User: A phenylalanine on a helix, with other aromatic rings and lysines nearby, marks this site on the endoribonuclease YbeY from the Parcubacteria group.

The target sequence is MNKVSVTSLDKKCKKFEKKIKFAALKILKILKKTNVLVEIYLINNQKMRFLNKKFRGKNKTTTILSFEESRNFILPPSKYKKIGEIYLNEETRDKKQETRLLVHGLLHLFGYNHQEKNDRIRMEKAEQKLLLKIRSTKHEIRNNI

The starting 63-residue minibinder is MKLLGFSGGYVTLRMILEAYDLLVALAKEAKKKKKSSEEIEEAAEEVEELVSRFMQRRRVYNF

Modelled complex:
Amino acid sequence: MNKVSVTSLDKKCKKFEKKIKFAALKILKILKKTNVLVEIYLINNQKMRFLNKKFRGKNKTTTILSFEESRNFILPPSKYKKIGEIYLNEETRDKKQETRLLVHGLLHLFGYNHQEKNDRIRMEKAEQKLLLKIRSTKHEIRNNI
Amino acid sequence: MKLLGFSGGYVTLRMILEAYDLLVALAKEAKKKKKSSEEIEEAAEEVEELVSRFMQRRRVYNF
């Protein structure tokens, strides 16, 4: 089984934590991942701008940042392997794009990128495939209720 | 300044953001009272040190 923790650091979007956790767990299952830990944080514009400037050199806010866990760092013993952290901007949340953003962020944690054309094509194909599978499993869940 | 306990030099972004929150809170108090504070300078240095240590080990991706 996988573990996803969702924390609203400014306590502004606490009511959305379960929805985001459930969506992320579903994506990990479709990716056929097991025994992984992902930490998701909901942060305000100020914190997002700070992270974006410090780590990407862009003094502006953004919607999502993903930080892959270092493979060379020794972590405490756990039955879950932490793969990284996702930071979502709670002030720019868009329900229509939230699943797409989570797919994008999780794929970054598994080593996908879009720095070069071939990398972007590979990542876009993976995103499209996942979004189609998510849509398909939604119909199965609704039919069983 | 020891804003958070941590072991073995492992620095998380949550630790950085908690230090950043402290820095922002101290800056707001100093502005309101018109006081320069050594605490603000120490907090800013801690944030930069944590960022530097974290950057050596991580990638950042954006949508």
């Amino acid at each position: 089984m996988n573990k996803v923790s969702v924390t609203s650091l400014d306590k502004k979007c606490k009511k959305f934590e379960k929805k985001i956790k459930f969506a992320a767990l579903k994506i990990l299952k479709i990716l056929k991942k097991t025994n992984v830990l992902v930490e998701i944080y909901l942060i305000n514009n100020q914190k997002m701008r700070f992270l974006n400037k410090k780590f990407r050199g862009k003094n502006k806010t953004t919607t999502i940042l993903s930080f892959e866990e270092s493979r060379n760092f020794i972590l405490p013993p756990s039955k879950y392997k932490k793969i990284g952290e996702i930071y979502l901007n709670e002030e720019t949340r868009d329900k229509k794009q939230e699943t797409r953003l989570l797919v994008h962020g999780l794929l970054h944690l598994f080593g996908y990128n879009h720095q070069e054309k071939n990398d972007r094509i590979r990542m876009e194909k993976a995103e499209q495939k996942l979004l189609l599978k998510i849509r398909s499993t939604k119909h199965e869940i609704r039919n069983n209720i | 300044m020891k804003l958070l306990g941590f072991s073995g030099g492992y620095v998380t972004l949550r630790m950085i953001l908690e230090a950043y929150d402290l820095l922002v809170a101290l800056a707001k108090e100093a502005k309101k009272k018109k006081k320069s504070s050594e605490e603000i300078e120490e907090a800013a240095e801690e944030v930069e040190e944590l960022v530097s240590r974290f950057m050596q080990r991580r990638r950042v991706y954006n949508f």

How do they meet?

Reply: All structures and binding effects here are computed, not measured in a laboratory. That phenylalanine, target Phe55, meets Leu13 on the binder's second helix and Val51, Phe54 and Met55 on its third. The binder's tail reaches toward target His104. Each trial is compared with the baseline, the best design so far.

User: Would Leu13Arg, Glu48Gly and Arg58Gln make a stronger or weaker binder?

Reply: Weaker, by prediction, with no reliable pose. The replacements put a charge where leucine meets target Phe55, Phe67 and Tyr87, and remove the charges pairing with target Lys54, Glu69 and Glu85. Any could be responsible.

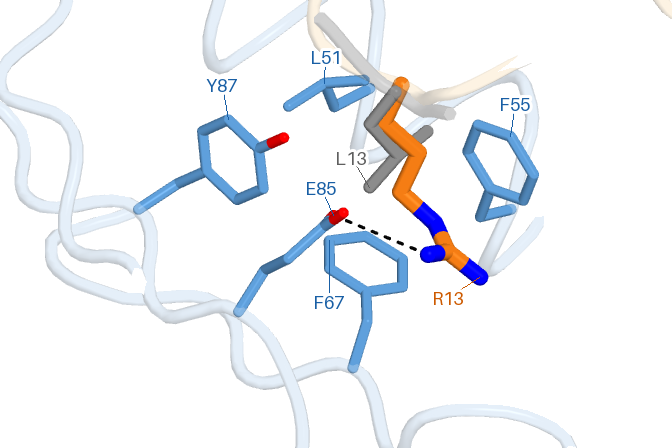
Leu13Arg, old side chain gray and new orange, with target Phe55, Phe67 and Tyr87 in blue. The close-ups each come from a single predicted structure, whose polar contacts are dashed; the discussion ignores those that don't recur across predictions.

User: Do Tyr10Phe, Val24Ala and Met55Leu raise, lower or preserve binding?

Reply: They lower predicted binding, leaving the placement uncertain. Binder loop position 10 loses the hydroxyl that presumably bonds to target Glu69. Binder Met55 rests on target Phe55 and Val24 grazes target Gln46, so their loss may also count.

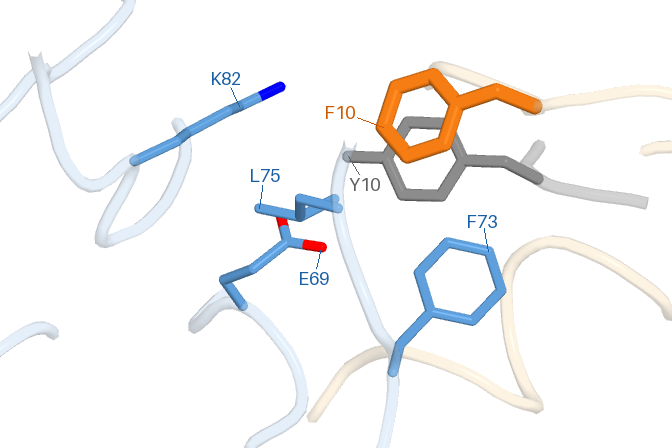
Tyr10Phe beside target Glu69, Phe73 and Leu75.

User: What happens to affinity with Glu48Tyr and Phe63Thr?

Reply: Predicted affinity holds steady. Neither new residue keeps a lasting contact, so the salt bridge to target Lys54 and the packing around target Ile64 and Leu101 disappear. Binder Arg58 loses its salt bridges too, suggesting these interactions are dispensable here.

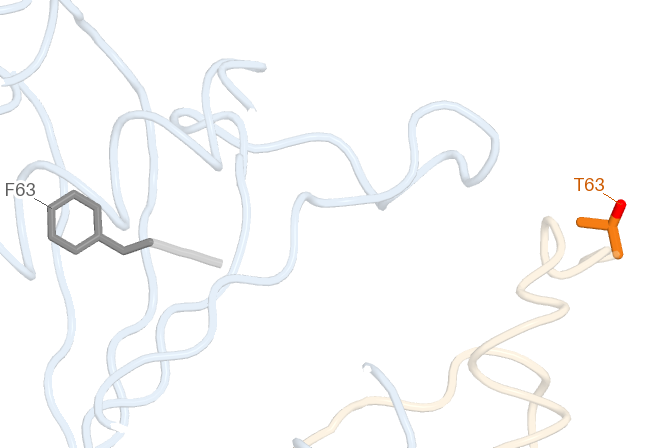
Phe63Thr, with the old binder overlaid on the new pose and no target residue close enough to draw.

User: Do Ile16Phe and Arg59Trp leave affinity intact?

Reply: No, computed affinity drops sharply, and no dependable pose emerges. In the baseline, binder Ile16 lies against target Phe50, while Arg59 skims target Ser66 to Glu68. Bulky rings might crowd these spots, but their effects cannot be separated.

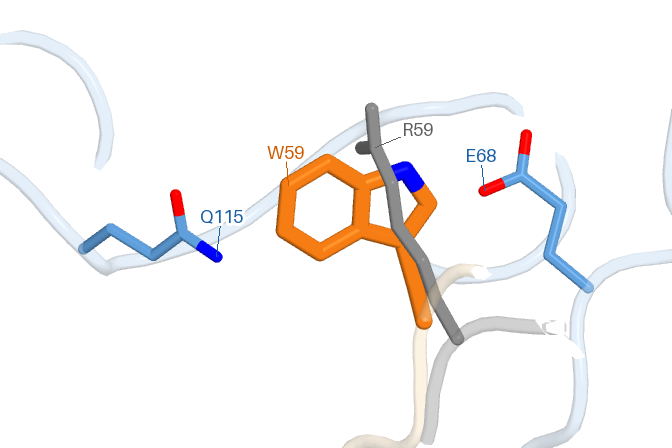
Arg59Trp near target Glu68 and Gln115.

User: What is the expected outcome of Leu13Val, Ile16Phe and Arg57Gly?

Reply: Probably unchanged binding. Binder Val13 keeps target Phe67 and Tyr87 and trades Phe55 for Leu51 and Glu85. Binder position 16 switches from target Phe50 to Phe55, perhaps compensating, so phenylalanine can fit there. Binder Gly57 gives up target Phe73 but bonds backbone to backbone with target Arg71.

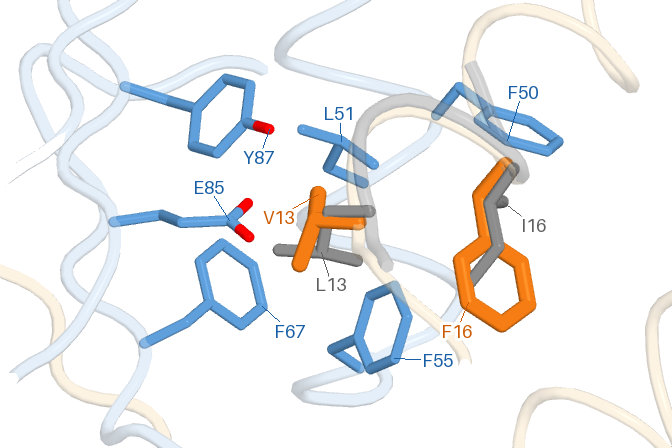
Leu13Val and Ile16Phe among target Phe50, Phe55, Phe67 and Tyr87.

User: With Gly8Asn, Val51Asp and Phe63Tyr, is the binder stronger or weaker?

Reply: Much weaker in the prediction, without a settled pose. Binder Val51 packs against target Lys54 and Phe55, where burying aspartate is probably costly. Binder Gly8 has no stable contact and tyrosine adds a hydroxyl near target Leu101, but neither replacement can be excluded.

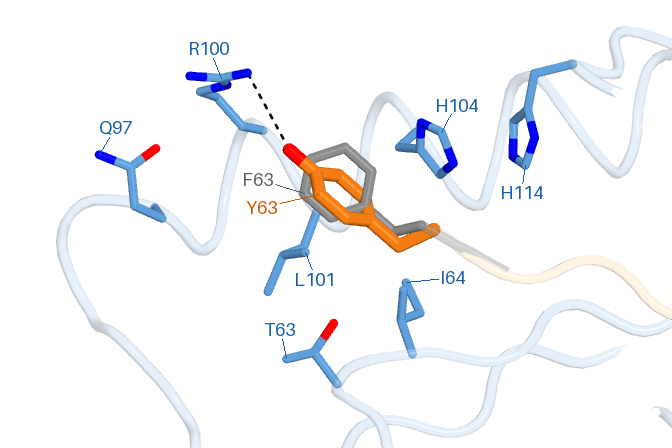
Phe63Tyr beside target Ile64, Leu101 and His104.

User: Is binding raised, lowered or preserved by Arg14Asn, Glu48Arg and Asn62Asp?

Reply: Lowered, as modelled, with no trustworthy placement. Binder Arg14 originally leans on target Tyr41, and Asn62 on target Arg56 and Leu65. Arginine at binder position 48 could repel target Lys54, though that is only one candidate cause.

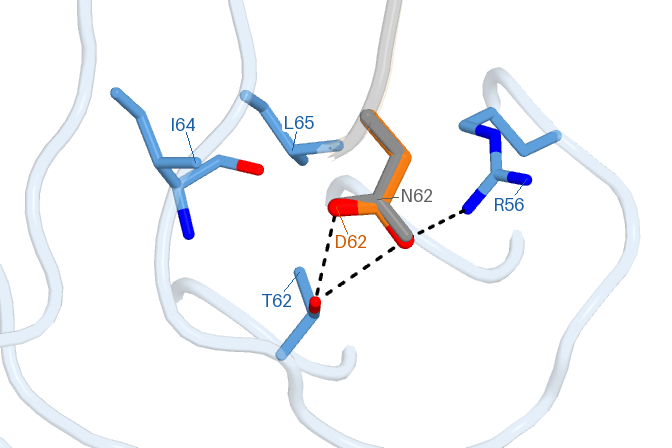
Asn62Asp near target Arg56, Thr62 and Leu65.

User: Does affinity survive Tyr20Trp, Val60Lys and Phe63Leu?

Reply: Yes, predicted affinity is intact. Binder Trp20 loses tyrosine's hydrogen bond to target Gln46 but covers Gln46, Lys47 and Phe50. In the binder's tail, Lys60 leaves target Phe55, while Leu63 meets target Thr62 and makes a backbone hydrogen bond with His104. Binder Arg58 again sheds its salt bridges.

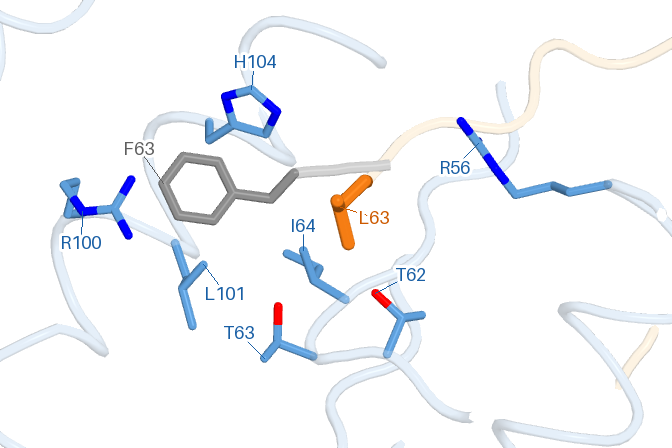
Phe63Leu near target Thr62, Ile64 and His104.

User: How does affinity respond to Phe6Leu and Phe54Tyr?

Reply: Predicted affinity rises, and both replacements enter the baseline. On the binder's first helix, Leu6 settles against target Leu75 and Pro76, where phenylalanine has no persistent contact. Binder Tyr54 retains target Phe55 and Phe67. The added nonpolar packing is a plausible cause, though neither replacement is tested alone.

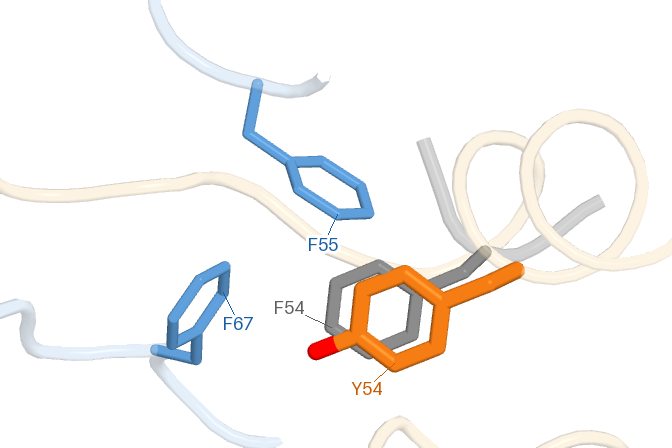
Phe54Tyr against target Phe55 and Phe67.

User: What should I expect from Gln56Lys and Val60Pro?

Reply: Binding is expected to stay much the same. Binder position 56 has no regular partner either way. Proline gives up valine's contacts with target Phe55, Arg56 and Phe67, and the neighbouring tail releases target His108, apparently at little net cost.

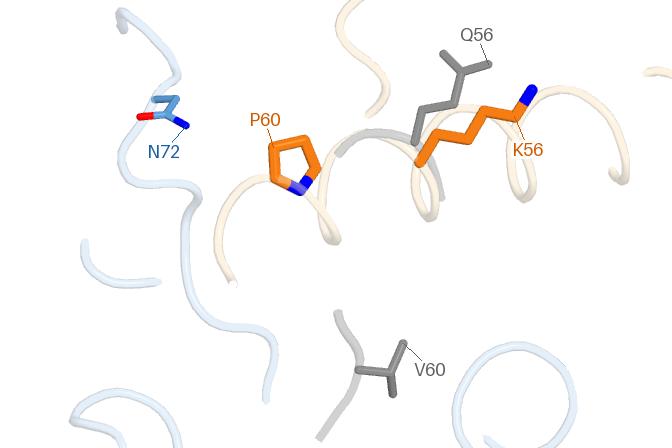
Val60Pro and Gln56Lys with target Asn72, the old binder overlaid on the new pose.

User: Would Tyr10Ser, Leu13Met and Phe63Asn strengthen or weaken the binder?

Reply: Weaken it, the prediction says. Tyrosine covers target Phe73 and Leu75, whereas little serine only brushes Phe73. Binder Met13 adds target Leu51 and Asn63 hydrogen-bonds to target His104, but binder Leu6 loses target Pro76 and Leu17 loses target Tyr87. The lost packing may outweigh the gains.

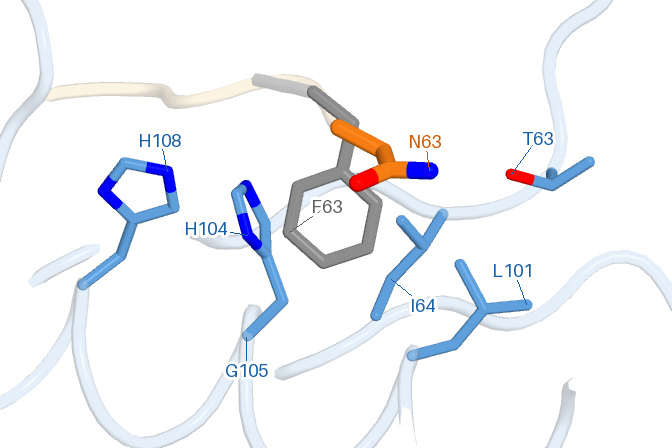
Phe63Asn beside target Ile64 and His104.

User: Do Leu13Phe, Arg58Tyr and Asn62Thr raise, lower or preserve binding?

Reply: They lower computed binding greatly, and the pose is unresolved. Phenylalanine may be too large for leucine's place among target Phe55, Phe67 and Tyr87. The binder also loses the arginine pairing with target Glu69 and Glu85, and the asparagine against target Arg56 and Leu65.

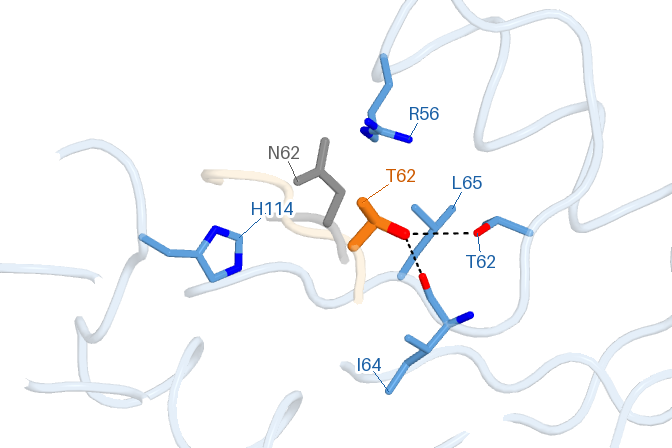
Asn62Thr near target Arg56 and Leu65.

User: What happens to affinity with Leu3Phe and Val60Pro?

Reply: Modelled affinity holds steady. Position 3, on the binder's first helix, lets go of target Ile74. Binder Pro60 abandons target Phe55, Arg56 and Phe67 and merely grazes Asn72, while other tail contacts loosen. The baseline stays.

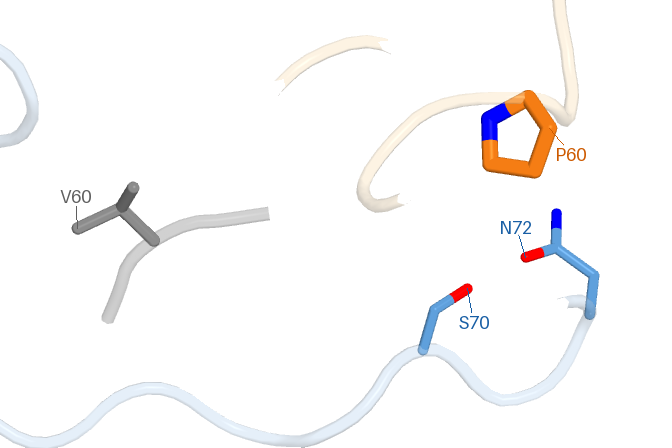
Val60Pro near target Ser70 and Asn72, the old binder overlaid on the new pose.

User: Is affinity intact after Leu6Arg, Ile16Phe and Val47Ala?

Reply: No, predicted affinity falls steeply, with no convincing pose. Arginine brings charge to the contact with target Leu75 and Pro76. Binder Ile16 and Val47 both touch target Phe50, so enlarging one while shrinking the other may spoil that fit.

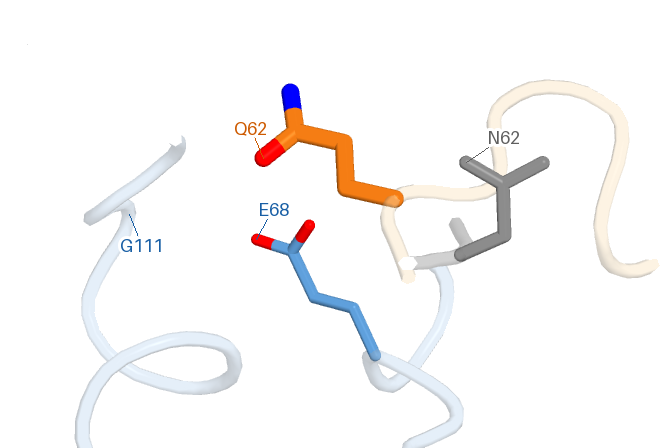
Asn62Gln, a separate replacement, with target Glu68 and Gly111.

User: And what is expected from Arg14Phe and Asn62Gln, which come just before that trial, on the same baseline?

Reply: Probably diminished binding, by prediction. Binder Phe14 packs against target Leu9 and Tyr41, which arginine only skims, but Gln62 loses asparagine's hold on target Arg56, Leu65 and His108. The pose shifts, parting binder Leu6 from target Pro76 and binder Tyr54 from target Phe67, which may explain the decline.

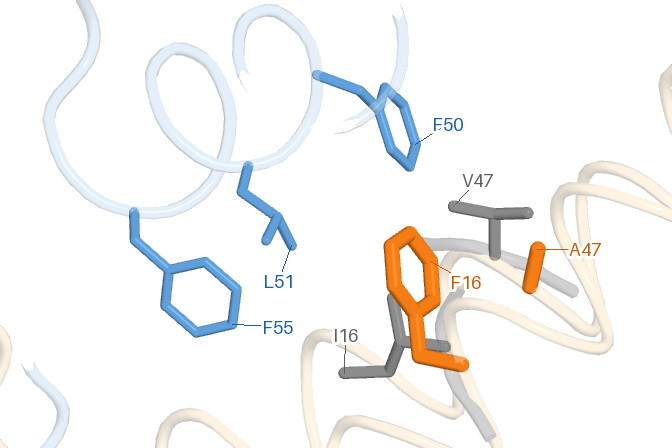
Ile16Phe and Val47Ala, discussed above, around target Phe50, Leu51 and Phe55.

User: Would Leu3Phe, Ile40Val and Val60Pro give a stronger or weaker binder?

Reply: Stronger, as predicted, and all three join the baseline. Binder Phe3 again leaves target Ile74, and Pro60 just brushes target Asn72. That pair is neutral by itself, which points to Ile40Val in this combination. Yet this third-helix position has no steady target contact before or after, so the contacts do not explain the gain.

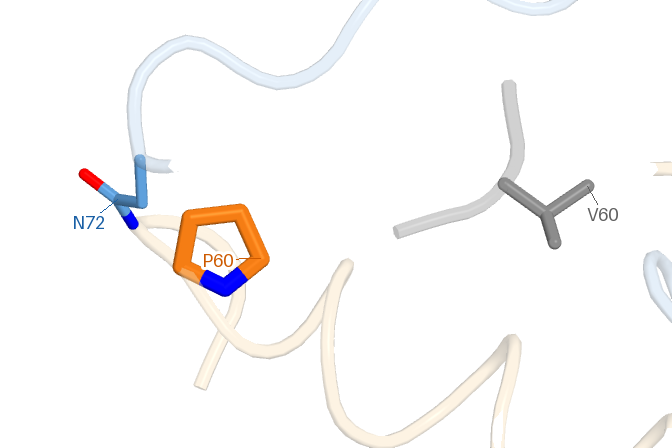
Val60Pro near target Asn72, the old binder overlaid on the new pose.

User: Do Leu13Ala, Asp21Glu and Glu48Tyr raise, lower or preserve binding?

Reply: They lower predicted binding substantially. Binder Ala13 still touches target Phe67 and Tyr87 but cannot reach Phe55. Binder Glu21 keeps the salt bridge to target Lys47, although neighbouring Tyr20 loses packing on target Gln46 and Lys47. Glu48Tyr breaks the bridge to target Lys54, a loss tolerated earlier, so poorer packing seems the likelier cause.

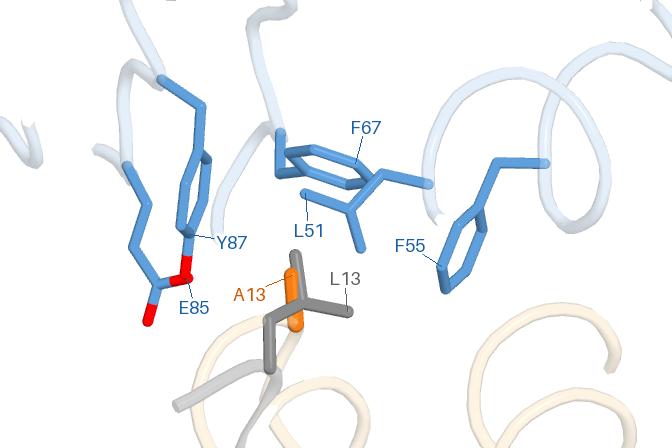
Leu13Ala among target Phe55, Phe67 and Tyr87.

User: What do Leu17Trp and Val47Arg do to affinity?

Reply: Computed affinity plunges, and no clear pose remains. Binder Leu17 nestles among target Lys47, Phe50, Leu51 and Tyr87, probably leaving little room for tryptophan. Arginine puts a long, charged side chain where valine meets target Phe50.

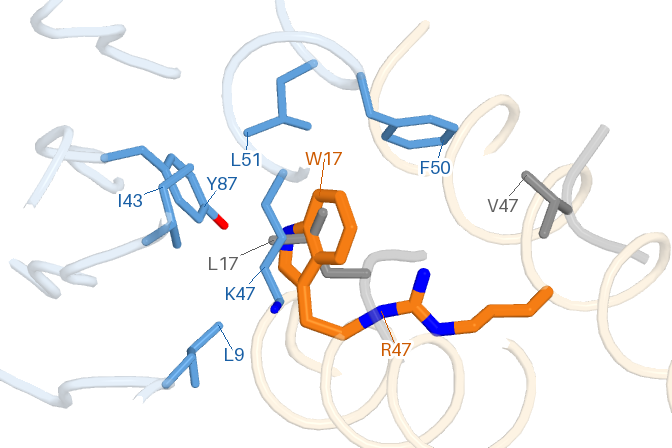
Leu17Trp and Val47Arg near target Lys47, Phe50, Leu51 and Tyr87.

User: Do Leu13Ile and Arg57Phe leave affinity as it is?

Reply: No, predicted affinity increases, and both are kept. Binder Ile13 retains target Phe55, Phe67 and Tyr87 and adds Leu51. Binder Phe57 trades a salt bridge with target Glu69 for packing against Phe73, keeping the backbone hydrogen bond to target Ser70 and adding one to Asn72. Either replacement could help through a closer nonpolar fit.

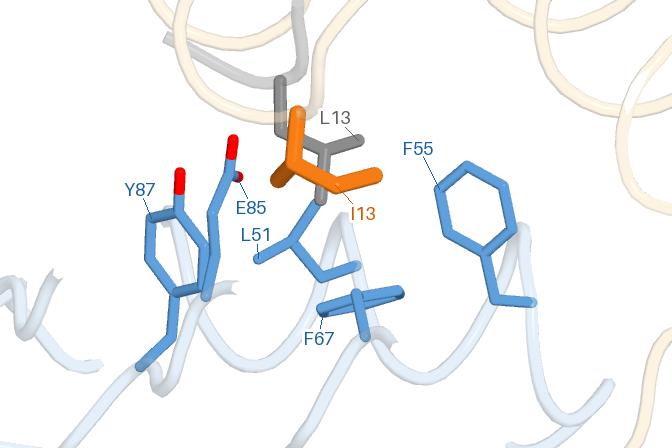
Leu13Ile among target Leu51, Phe55, Phe67 and Tyr87.

User: Which design is best overall?

Reply: The one carrying Leu3Phe, Phe6Leu, Leu13Ile, Ile40Val, Phe54Tyr, Arg57Phe and Val60Pro. It is predicted to bind far better than the start, with a confidently modelled interface.

Its sequence is MKFLGLSGGYVTIRMILEAYDLLVALAKEAKKKKKSSEEVEEAAEEVEELVSRYMQFRRPYNF

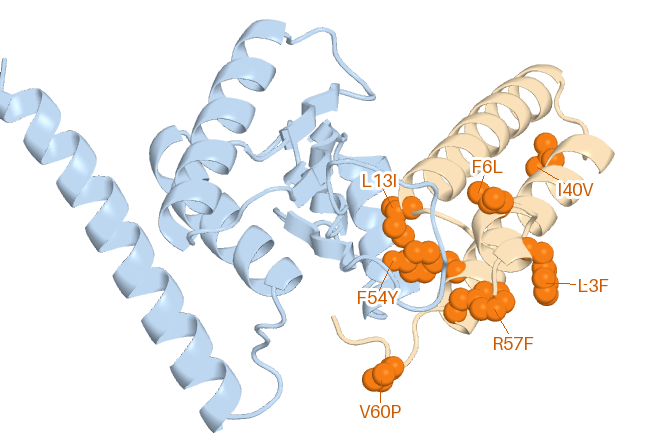
The final complex, target pale blue and binder pale orange, with side chains that differ from the start as orange spheres.

User: What does this target want from a binder?

Reply: The predictions favor medium-sized nonpolar side chains over target Phe50, Leu51, Phe55, Phe67 and Tyr87, supplied by binder Ile13, Ile16, Leu17, Val47, Val51 and Met55, with Tyr20 and Tyr54 alongside. The target loop from Phe73 to Pro76 suits leucine at binder position 6 and aromatic rings at 10 and 57. Binder Asp21 and Glu48 pair with target Lys47 and Lys54, though the latter bridge and many tail contacts appear expendable.

The predictions disfavor designs that put charge at binder positions 6, 13, 47 or 51, large rings at 13 or 17, or very small side chains at 10 or 13. Since the replacements come in groups, these preferences remain inferences.